Nanobody variants against a Capnocytophaga plasmid stabilisation system protein

The starting design is a 123-residue nanobody that sits against a largely helical surface of its target, a plasmid stabilisation system protein from Capnocytophaga. All structures and binding changes described here are computed, not measured.

Target sequence: MIHRQAEIDLEEIVVYYNKIRENLGFEVYEEIYSYIQEIKSRPFSFRKEIEQVRVCFTKRFHFGIYFLIVEELSKIWIIGAINAKEDPNKLLRRLTIINIPQK

Starting design: EVQLLESGGGEVQPGGSLRLSCAASGFTLSFFRNSWYRQAPGKQREWVSTIITESLKYYAESVKGRFTISRDNAKNTLYLQMSSLRAEDTAVYYCATKPMRTSPTAPPATEYWGQGTLVTVKP

Backbone model:
């Protein structure tokens, strides 16, 4: 399950990196996709970053993939894909937009 | 056995339209990144368009607004709708597909290529 805001993150990433080099954005997307599969398979293996939000960092392109575990549905919610080296406040702004379940 | 079969090429007048098809067998296109490339005589192969999802479609600047990439998952077929064709669009068009990685430690997947379909836009 991918939140609309995280989908926007992915669109922006692809556009941005494709401007740097042909097809580079697609490589970034594929890396993020592969880590989302890791999150789906072992979601509790990743540390909480803030509140109940957990993070998985990609190795090559250094994106933080932020997610919530929805235990009642046996699912995860991907809420952001944010470059670890850029705006440190982007995660906090994202959290003001997303209604995180309290229980 | 993975196979890609292109069709829909042919001769067309300037300003005309063609729809190219790339039928896939031996795998499901929706789990793959799908692209069109073209190669004009005496030139290097160039990227034309890529689809990842229905909302993630990308085009070379030279074809934006004239070409539309799409995928029919029920038919396992990739399409390129070409309109407002110009002489410089004359080329052999190839579909290419690359499996999405399912693990960050997996090696990069091999890209599969069709044999190509010729598009000729008459002068």
């Amino acid at each position: 399950m991918i939140h609309r805001q995280a989908e926007i993150d992915l669109e922006e990433i692809v556009v941005y990196y494709n401007k740097i080099r042909e097809n580079l954005g697609f490589e970034v997307y594929e890396e993020i996709y592969s880590y989302i599969q890791e999150i789906k398979s072992r979601p509790f293996s990743f540390r909480k970053e803030i509140e109940q939000v957990r993070v998985c960092f990609t190795k090559r392109f250094h994106f933080g993939i932020y997610f919530l575990i929805v235990e009642e549905l046996s699912k995860i919610w991907i809420i952001g894909a944010i470059n670890a080296k850029e705006d440190p406040n982007k995660l906090l702004r994202r959290l003001t937009i997303i209604n995180i379940p309290q229980k | 056995e993975v196979q890609l079969l292109e069709s829909g090429g042919g001769e067309v007048q300037p300003g005309g339209s063609l729809r190219l098809s790339c039928a896939a067998s031996g795998f499901t296109l929706s789990f793959f990144r799908n692209s069109w490339y073209r190669q004009a005589p005496g030139k290097q192969r160039e990227w034309v368009s890529t689809i990842i999802t229905e909302s993630l479609k990308y085009y070379a600047e030279s074809v934006k607004g004239r070409f539309t990439i799409s995928r029919d998952n029920a038919k396992n077929t990739l399409y390129l709708q070409m309109s407002s064709l110009r002489a410089e669009d004359t080329a052999v068009y190839y579909c290419a597909t690359k499996p999405m990685r399912t693990s960050p430690t997996a090696p990069p997947a091999t890209e599969y290529w069709g044999q190509g379909t010729l598009v000729t836009v008459k002068p």

Numbering is sequential along each chain and follows no antibody scheme. The binder's R33, W47, T50, I52 and Y58 gather around target F26. In CDR2, I52 also meets target Y29, L56 lies against E11 and Y29, and Y58 reaches V14. In CDR3, M100 rests on target Y29, E30 and Y33, and P104 on S34, Y35 and E38. Binder R33 and K98 form salt bridges with target E30, and framework residue Y37 hydrogen-bonds to target N23. Each trial alters the working design, meaning the best so far, and is compared with it.

1. Bearing the M100F substitution, the binder is predicted to bind with about the same strength. The methionine lies against target Y29, E30 and Y33, while the phenylalanine keeps the tyrosines and leaves E30. Either hydrophobic side chain appears to serve on this aromatic patch, and the working design keeps M100.

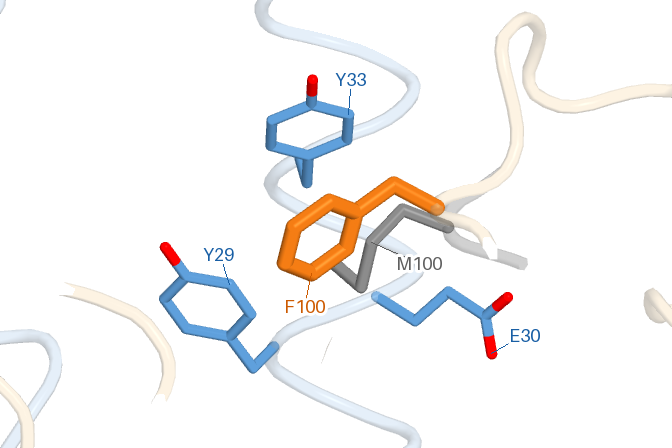
M100F beside target Y29, E30 and Y33, with the old side chain gray, the new one orange and the target's residues blue. Only one of the repeated predictions is pictured each time, with dashes for its possible hydrogen bonds; a bond that most other predictions lack is treated as absent in the text.

2. K98S is likely to be detrimental to binding. The CDR3 lysine forms a salt bridge with target E30, which a short, uncharged serine cannot supply. Loss of that pairing is a plausible cause, but the variant cannot be placed reliably on the target, so its contacts are unknown. K98 stays.

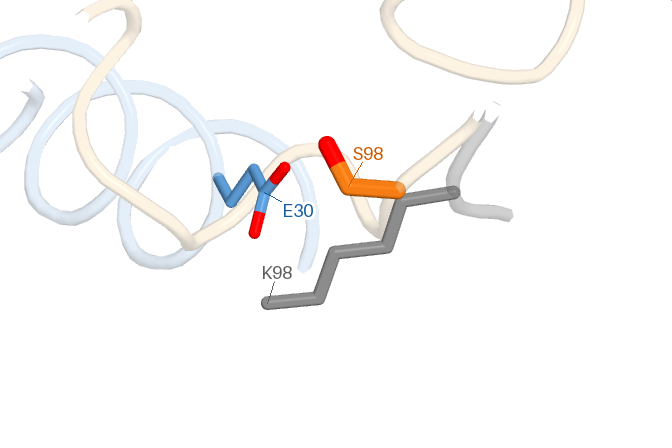
K98S near target E30, with the variant laid onto the earlier design's pose.

3. The modelled complex suggests that Y58F greatly tightens binding. The CDR2 tyrosine contacts target V14 and F26, and the phenylalanine keeps both while adding E11 and V15. The rings differ only by a hydroxyl, which is costly to bury without a partner, so removing it probably lets the ring settle more fully against the valines. Y58F enters the working design.

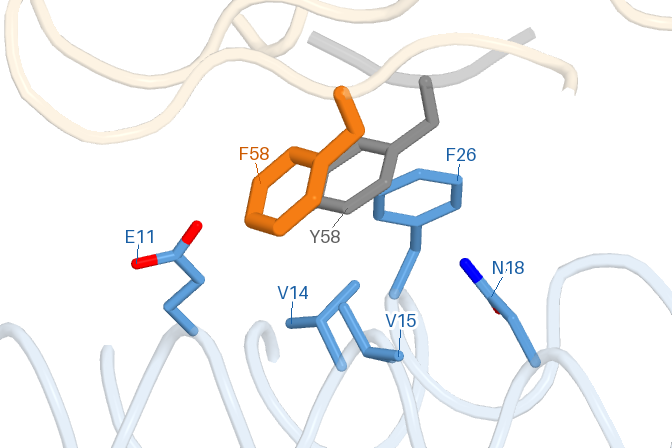
Y58F among target E11, V14, V15, N18 and F26.

4. If T50E is tested, it is expected to come out behind the working design. Both threonine and glutamate touch target F26 from CDR2, but in the variant binder R33 loses its contact with that ring. A longer, charged side chain probably fits poorly beside the phenylalanine and disturbs its neighbours. T50 is retained.

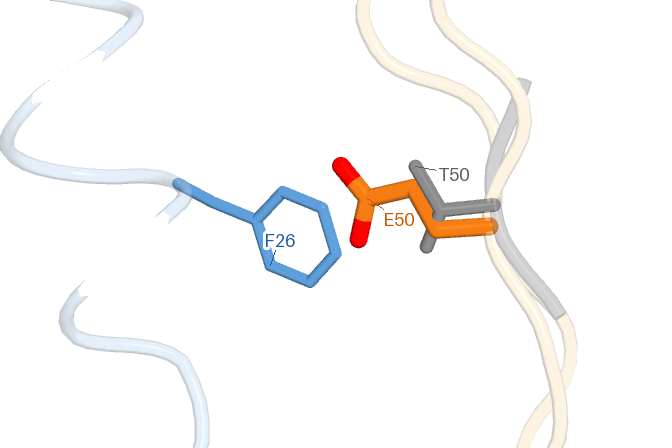
T50E next to target F26.

5. The prediction for R101S is essentially unaltered binding. The CDR3 arginine only grazes target E31, Y33, S34 and Q37, and the serine brushes the same residues except E31. The positive charge seems to contribute little despite the nearby glutamate. The working design is unchanged.

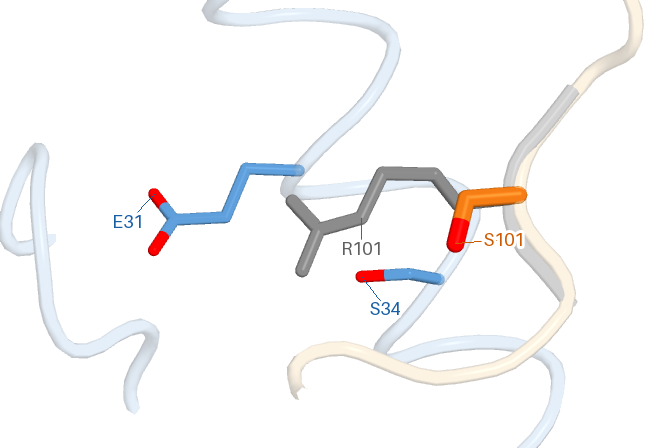
R101S with target E31 and S34.

6. With L56N, the binder is predicted to bind far less strongly. The leucine lies against target E11 and Y29, whereas the asparagine makes a hydrogen bond to Y29, and binder F58 also loses target V15. The new polar bond apparently cannot replace the leucine's nonpolar surface. L56 stays.

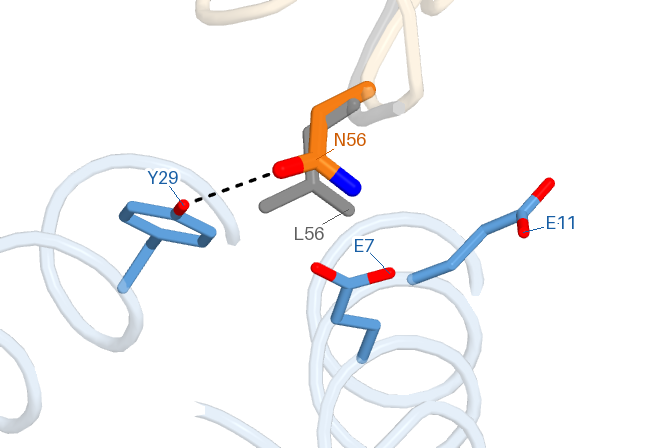
L56N alongside target E7, E11 and Y29.

7. S55T/S103G is expected to weaken binding relative to the working design. In CDR2, S55 hydrogen-bonds to target E7, which the threonine only skims. In CDR3, S103 has glancing contact with target S34 and E38, and the glycine with S34 alone. The lost hydrogen bond could be responsible, as could a more flexible CDR3, but the substitutions are not tried separately. Neither is kept.

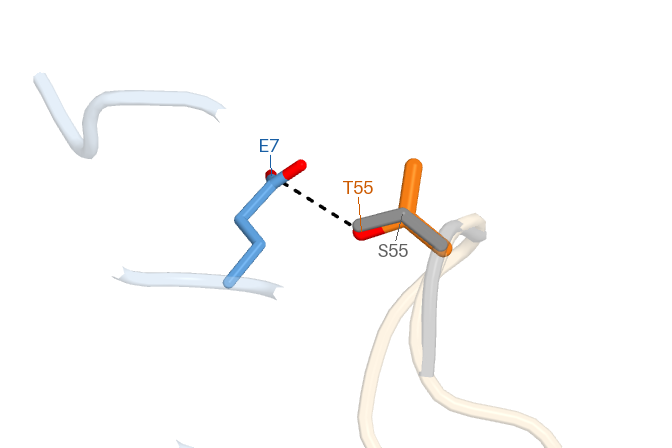
S55T beside target E7.

8. Modelling suggests that I52L tightens binding. In the working design, this CDR2 isoleucine now contacts only target Y29. The leucine spans both F26 and Y29, and binder L56 gains a contact with target L10. Since the two side chains are the same size, the benefit probably comes from shape, with leucine's more distant branch point fitting the aromatic pair better. I52L is carried forward with Y58F.

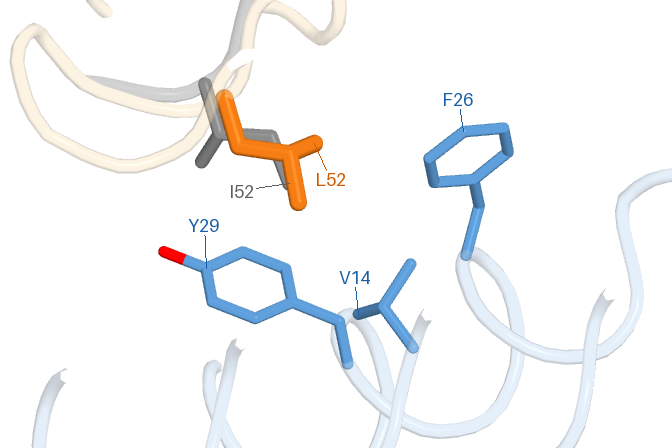
I52L with target V14, F26 and Y29.

9. In a test, F31T is predicted to come out roughly level with the working design. Neither residue makes lasting contact with the target from this CDR1 position, which may be why such a large change in size matters so little. The substitution is not adopted.

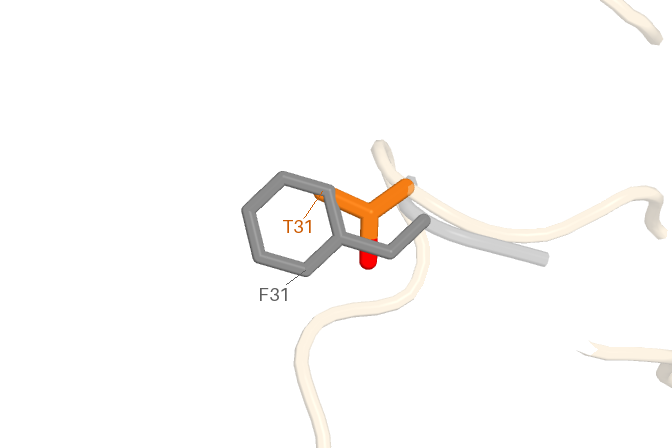
F31T, with no target residue close enough to be drawn.

10. The computed result for T102P is much the same binding as before. Threonine and proline both sit at the fringe of target S34 and Q37. Binder K98 gains some packing against target E30, without evident benefit. CDR3 seems to tolerate a more rigid residue here, and the working design keeps T102.

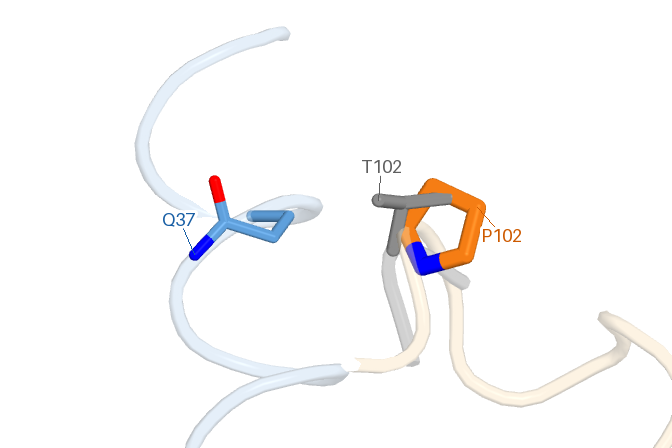
T102P near target Q37.

11. Carrying F58R, the binder is expected to bind much more weakly. The phenylalanine covers target E11, V14, V15 and F26, while the arginine variant has no dependable modelled position from which to read contacts. A charged group would plausibly be unwelcome on this mostly nonpolar patch, even with E11 nearby. F58 stays.

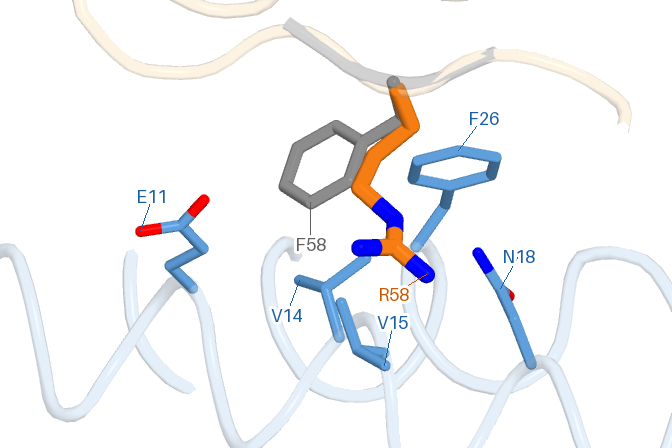
F58R among target E11, V14, V15, N18 and F26, with the variant laid onto the earlier design's pose.

12. F58N is likely to be highly detrimental to binding. The asparagine keeps target F26 and hydrogen-bonds to N23, but gives up E11, V14 and V15. Elsewhere, binder L56 picks up target V14, while binder R33 leaves F26 and Y37 loses its bond to N23. As at position 56, a small amide seems a poor exchange for hydrophobic coverage. The working design is unchanged.

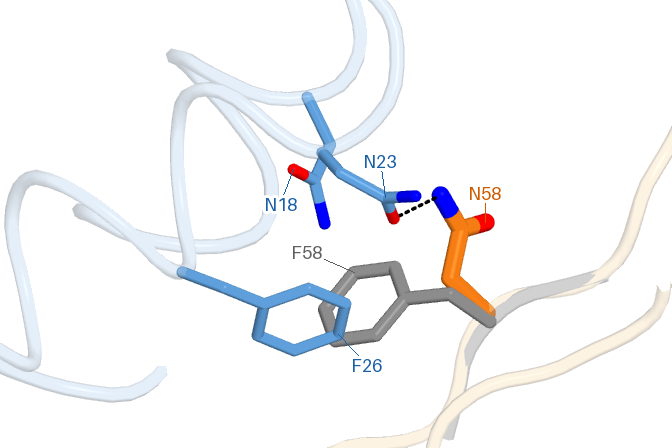
F58N with target N18, N23 and F26, the old binder laid onto the new pose.

13. The modelled complex indicates that F32S/M100F strengthens binding. Position 32, in CDR1, has no persistent target contact before or after, and F100 lies on target Y29, E30 and Y33 just as the methionine does, so the contacts do not explain the gain. M100F alone is neutral in trial 1, but that design lacks Y58F and I52L, so neither substitution can be given the credit here. Both enter the working design.

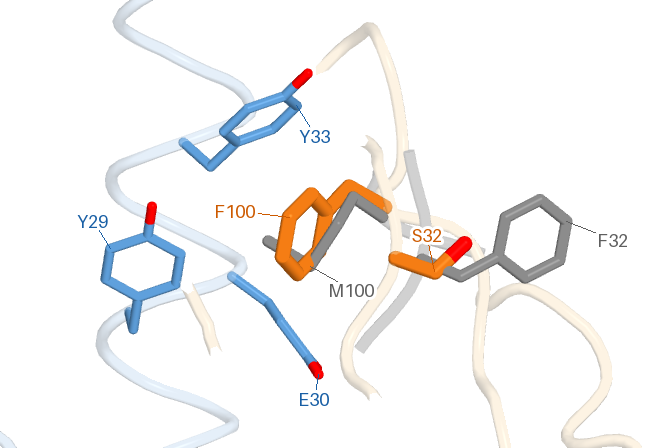
F32S/M100F, with target Y29, E30 and Y33.

14. If tested, F100D is predicted to fall far behind the working design. Of the phenylalanine's contacts with target Y29, E30 and Y33, the aspartate keeps only Y33, and binder P104 comes away from target S34, Y35 and E38. A short carboxylate offers the tyrosines little surface and may be repelled by E30, which could dislodge this stretch of CDR3. F100 is retained.

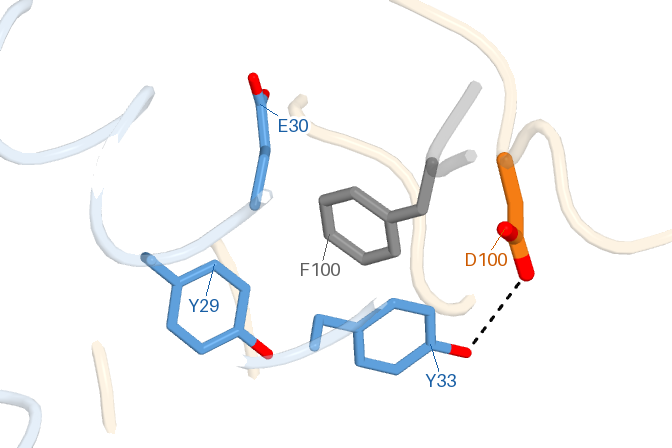
F100D beside target Y29, E30 and Y33.

15. The prediction for F58Y is impaired binding. Restoring the tyrosine preserves contact with target V14 and F26 but drops E11 and V15. Binder S55 also loses its hydrogen bond to target E7, and L56 its contact with L10. This agrees in direction with trial 3 and suggests that the hydroxyl affects how the rest of CDR2 sits. F58 stays.

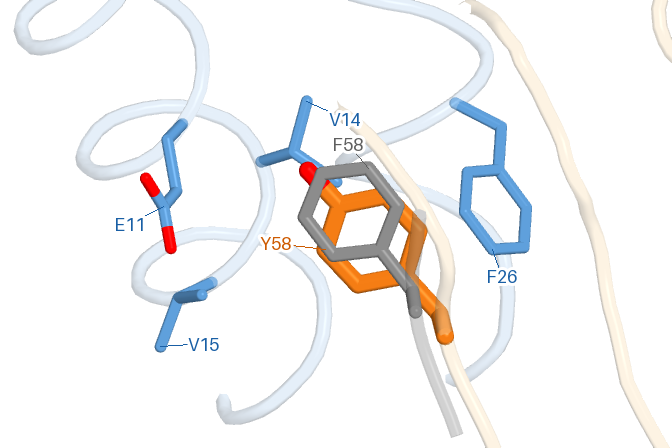
F58Y among target E11, V14, V15 and F26.

16. With P104T, the binder is computed to bind about as strongly as the working design. The threonine keeps the proline's contacts with target S34, Y35 and E38 and adds hydrogen bonding to E38, partly through the backbone. Binder R101 also settles against target S34. The new bonds may do little more than replace bonds to water, or offset the loss of proline's rigidity. P104 is kept.

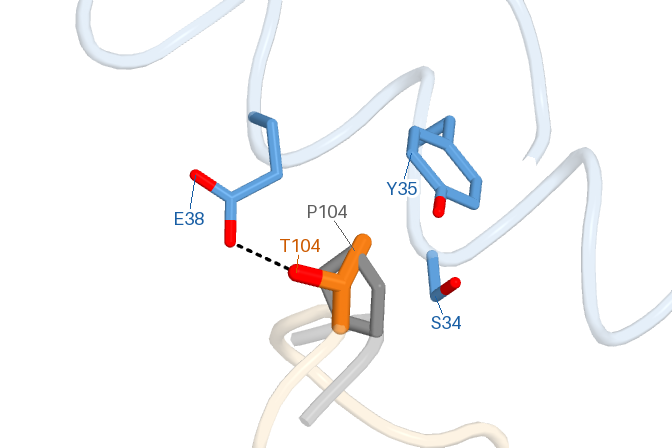
P104T with target S34, Y35 and E38.

The best design overall comes from trial 13 and carries F32S/I52L/Y58F/M100F. It is predicted to bind far better than the starting design, and its interface is modelled with confidence.

Final design: EVQLLESGGGEVQPGGSLRLSCAASGFTLSFSRNSWYRQAPGKQREWVSTILTESLKFYAESVKGRFTISRDNAKNTLYLQMSSLRAEDTAVYYCATKPFRTSPTAPPATEYWGQGTLVTVKP

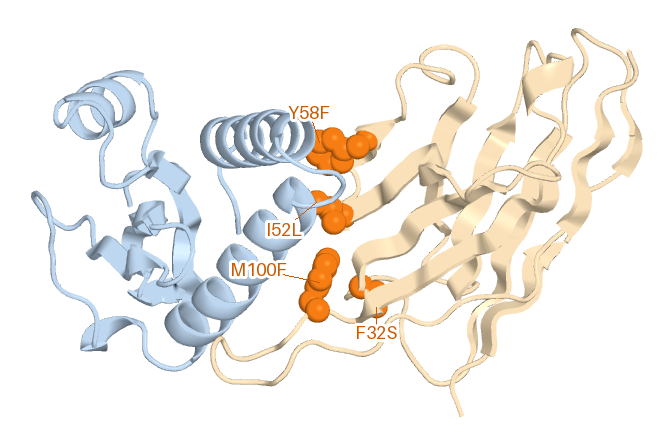
The whole final complex, with the target pale blue, the binder pale orange and the side chains that differ from the start as orange spheres.

Against this target, the predictions favor a hydrophobic CDR2 face over the patch formed by target V14, V15, F26 and Y29. Binder position 58 does best with phenylalanine, ahead of tyrosine and far ahead of arginine or asparagine. Leucine is preferred to isoleucine at 52 and strongly preferred to asparagine at 56. Binder W47 and T50 complete the surround of target F26, and glutamate is best avoided at 50. In CDR3, position 100 calls for a large nonpolar side chain against target Y29 and Y33: methionine and phenylalanine both serve, the best design pairs F100 with S32, and aspartate is strongly disfavored.

Around that core, the favored design keeps binder K98 and R33 paired with target E30, along with hydrogen bonds from S55 to target E7 and from Y37 to N23, although of these only K98 is varied alone. Binder positions 31, 101, 102 and 104 tolerate the substitutions tried. Above all, the predictions argue against putting charge on the hydrophobic patches or trading their nonpolar contact for a hydrogen bond.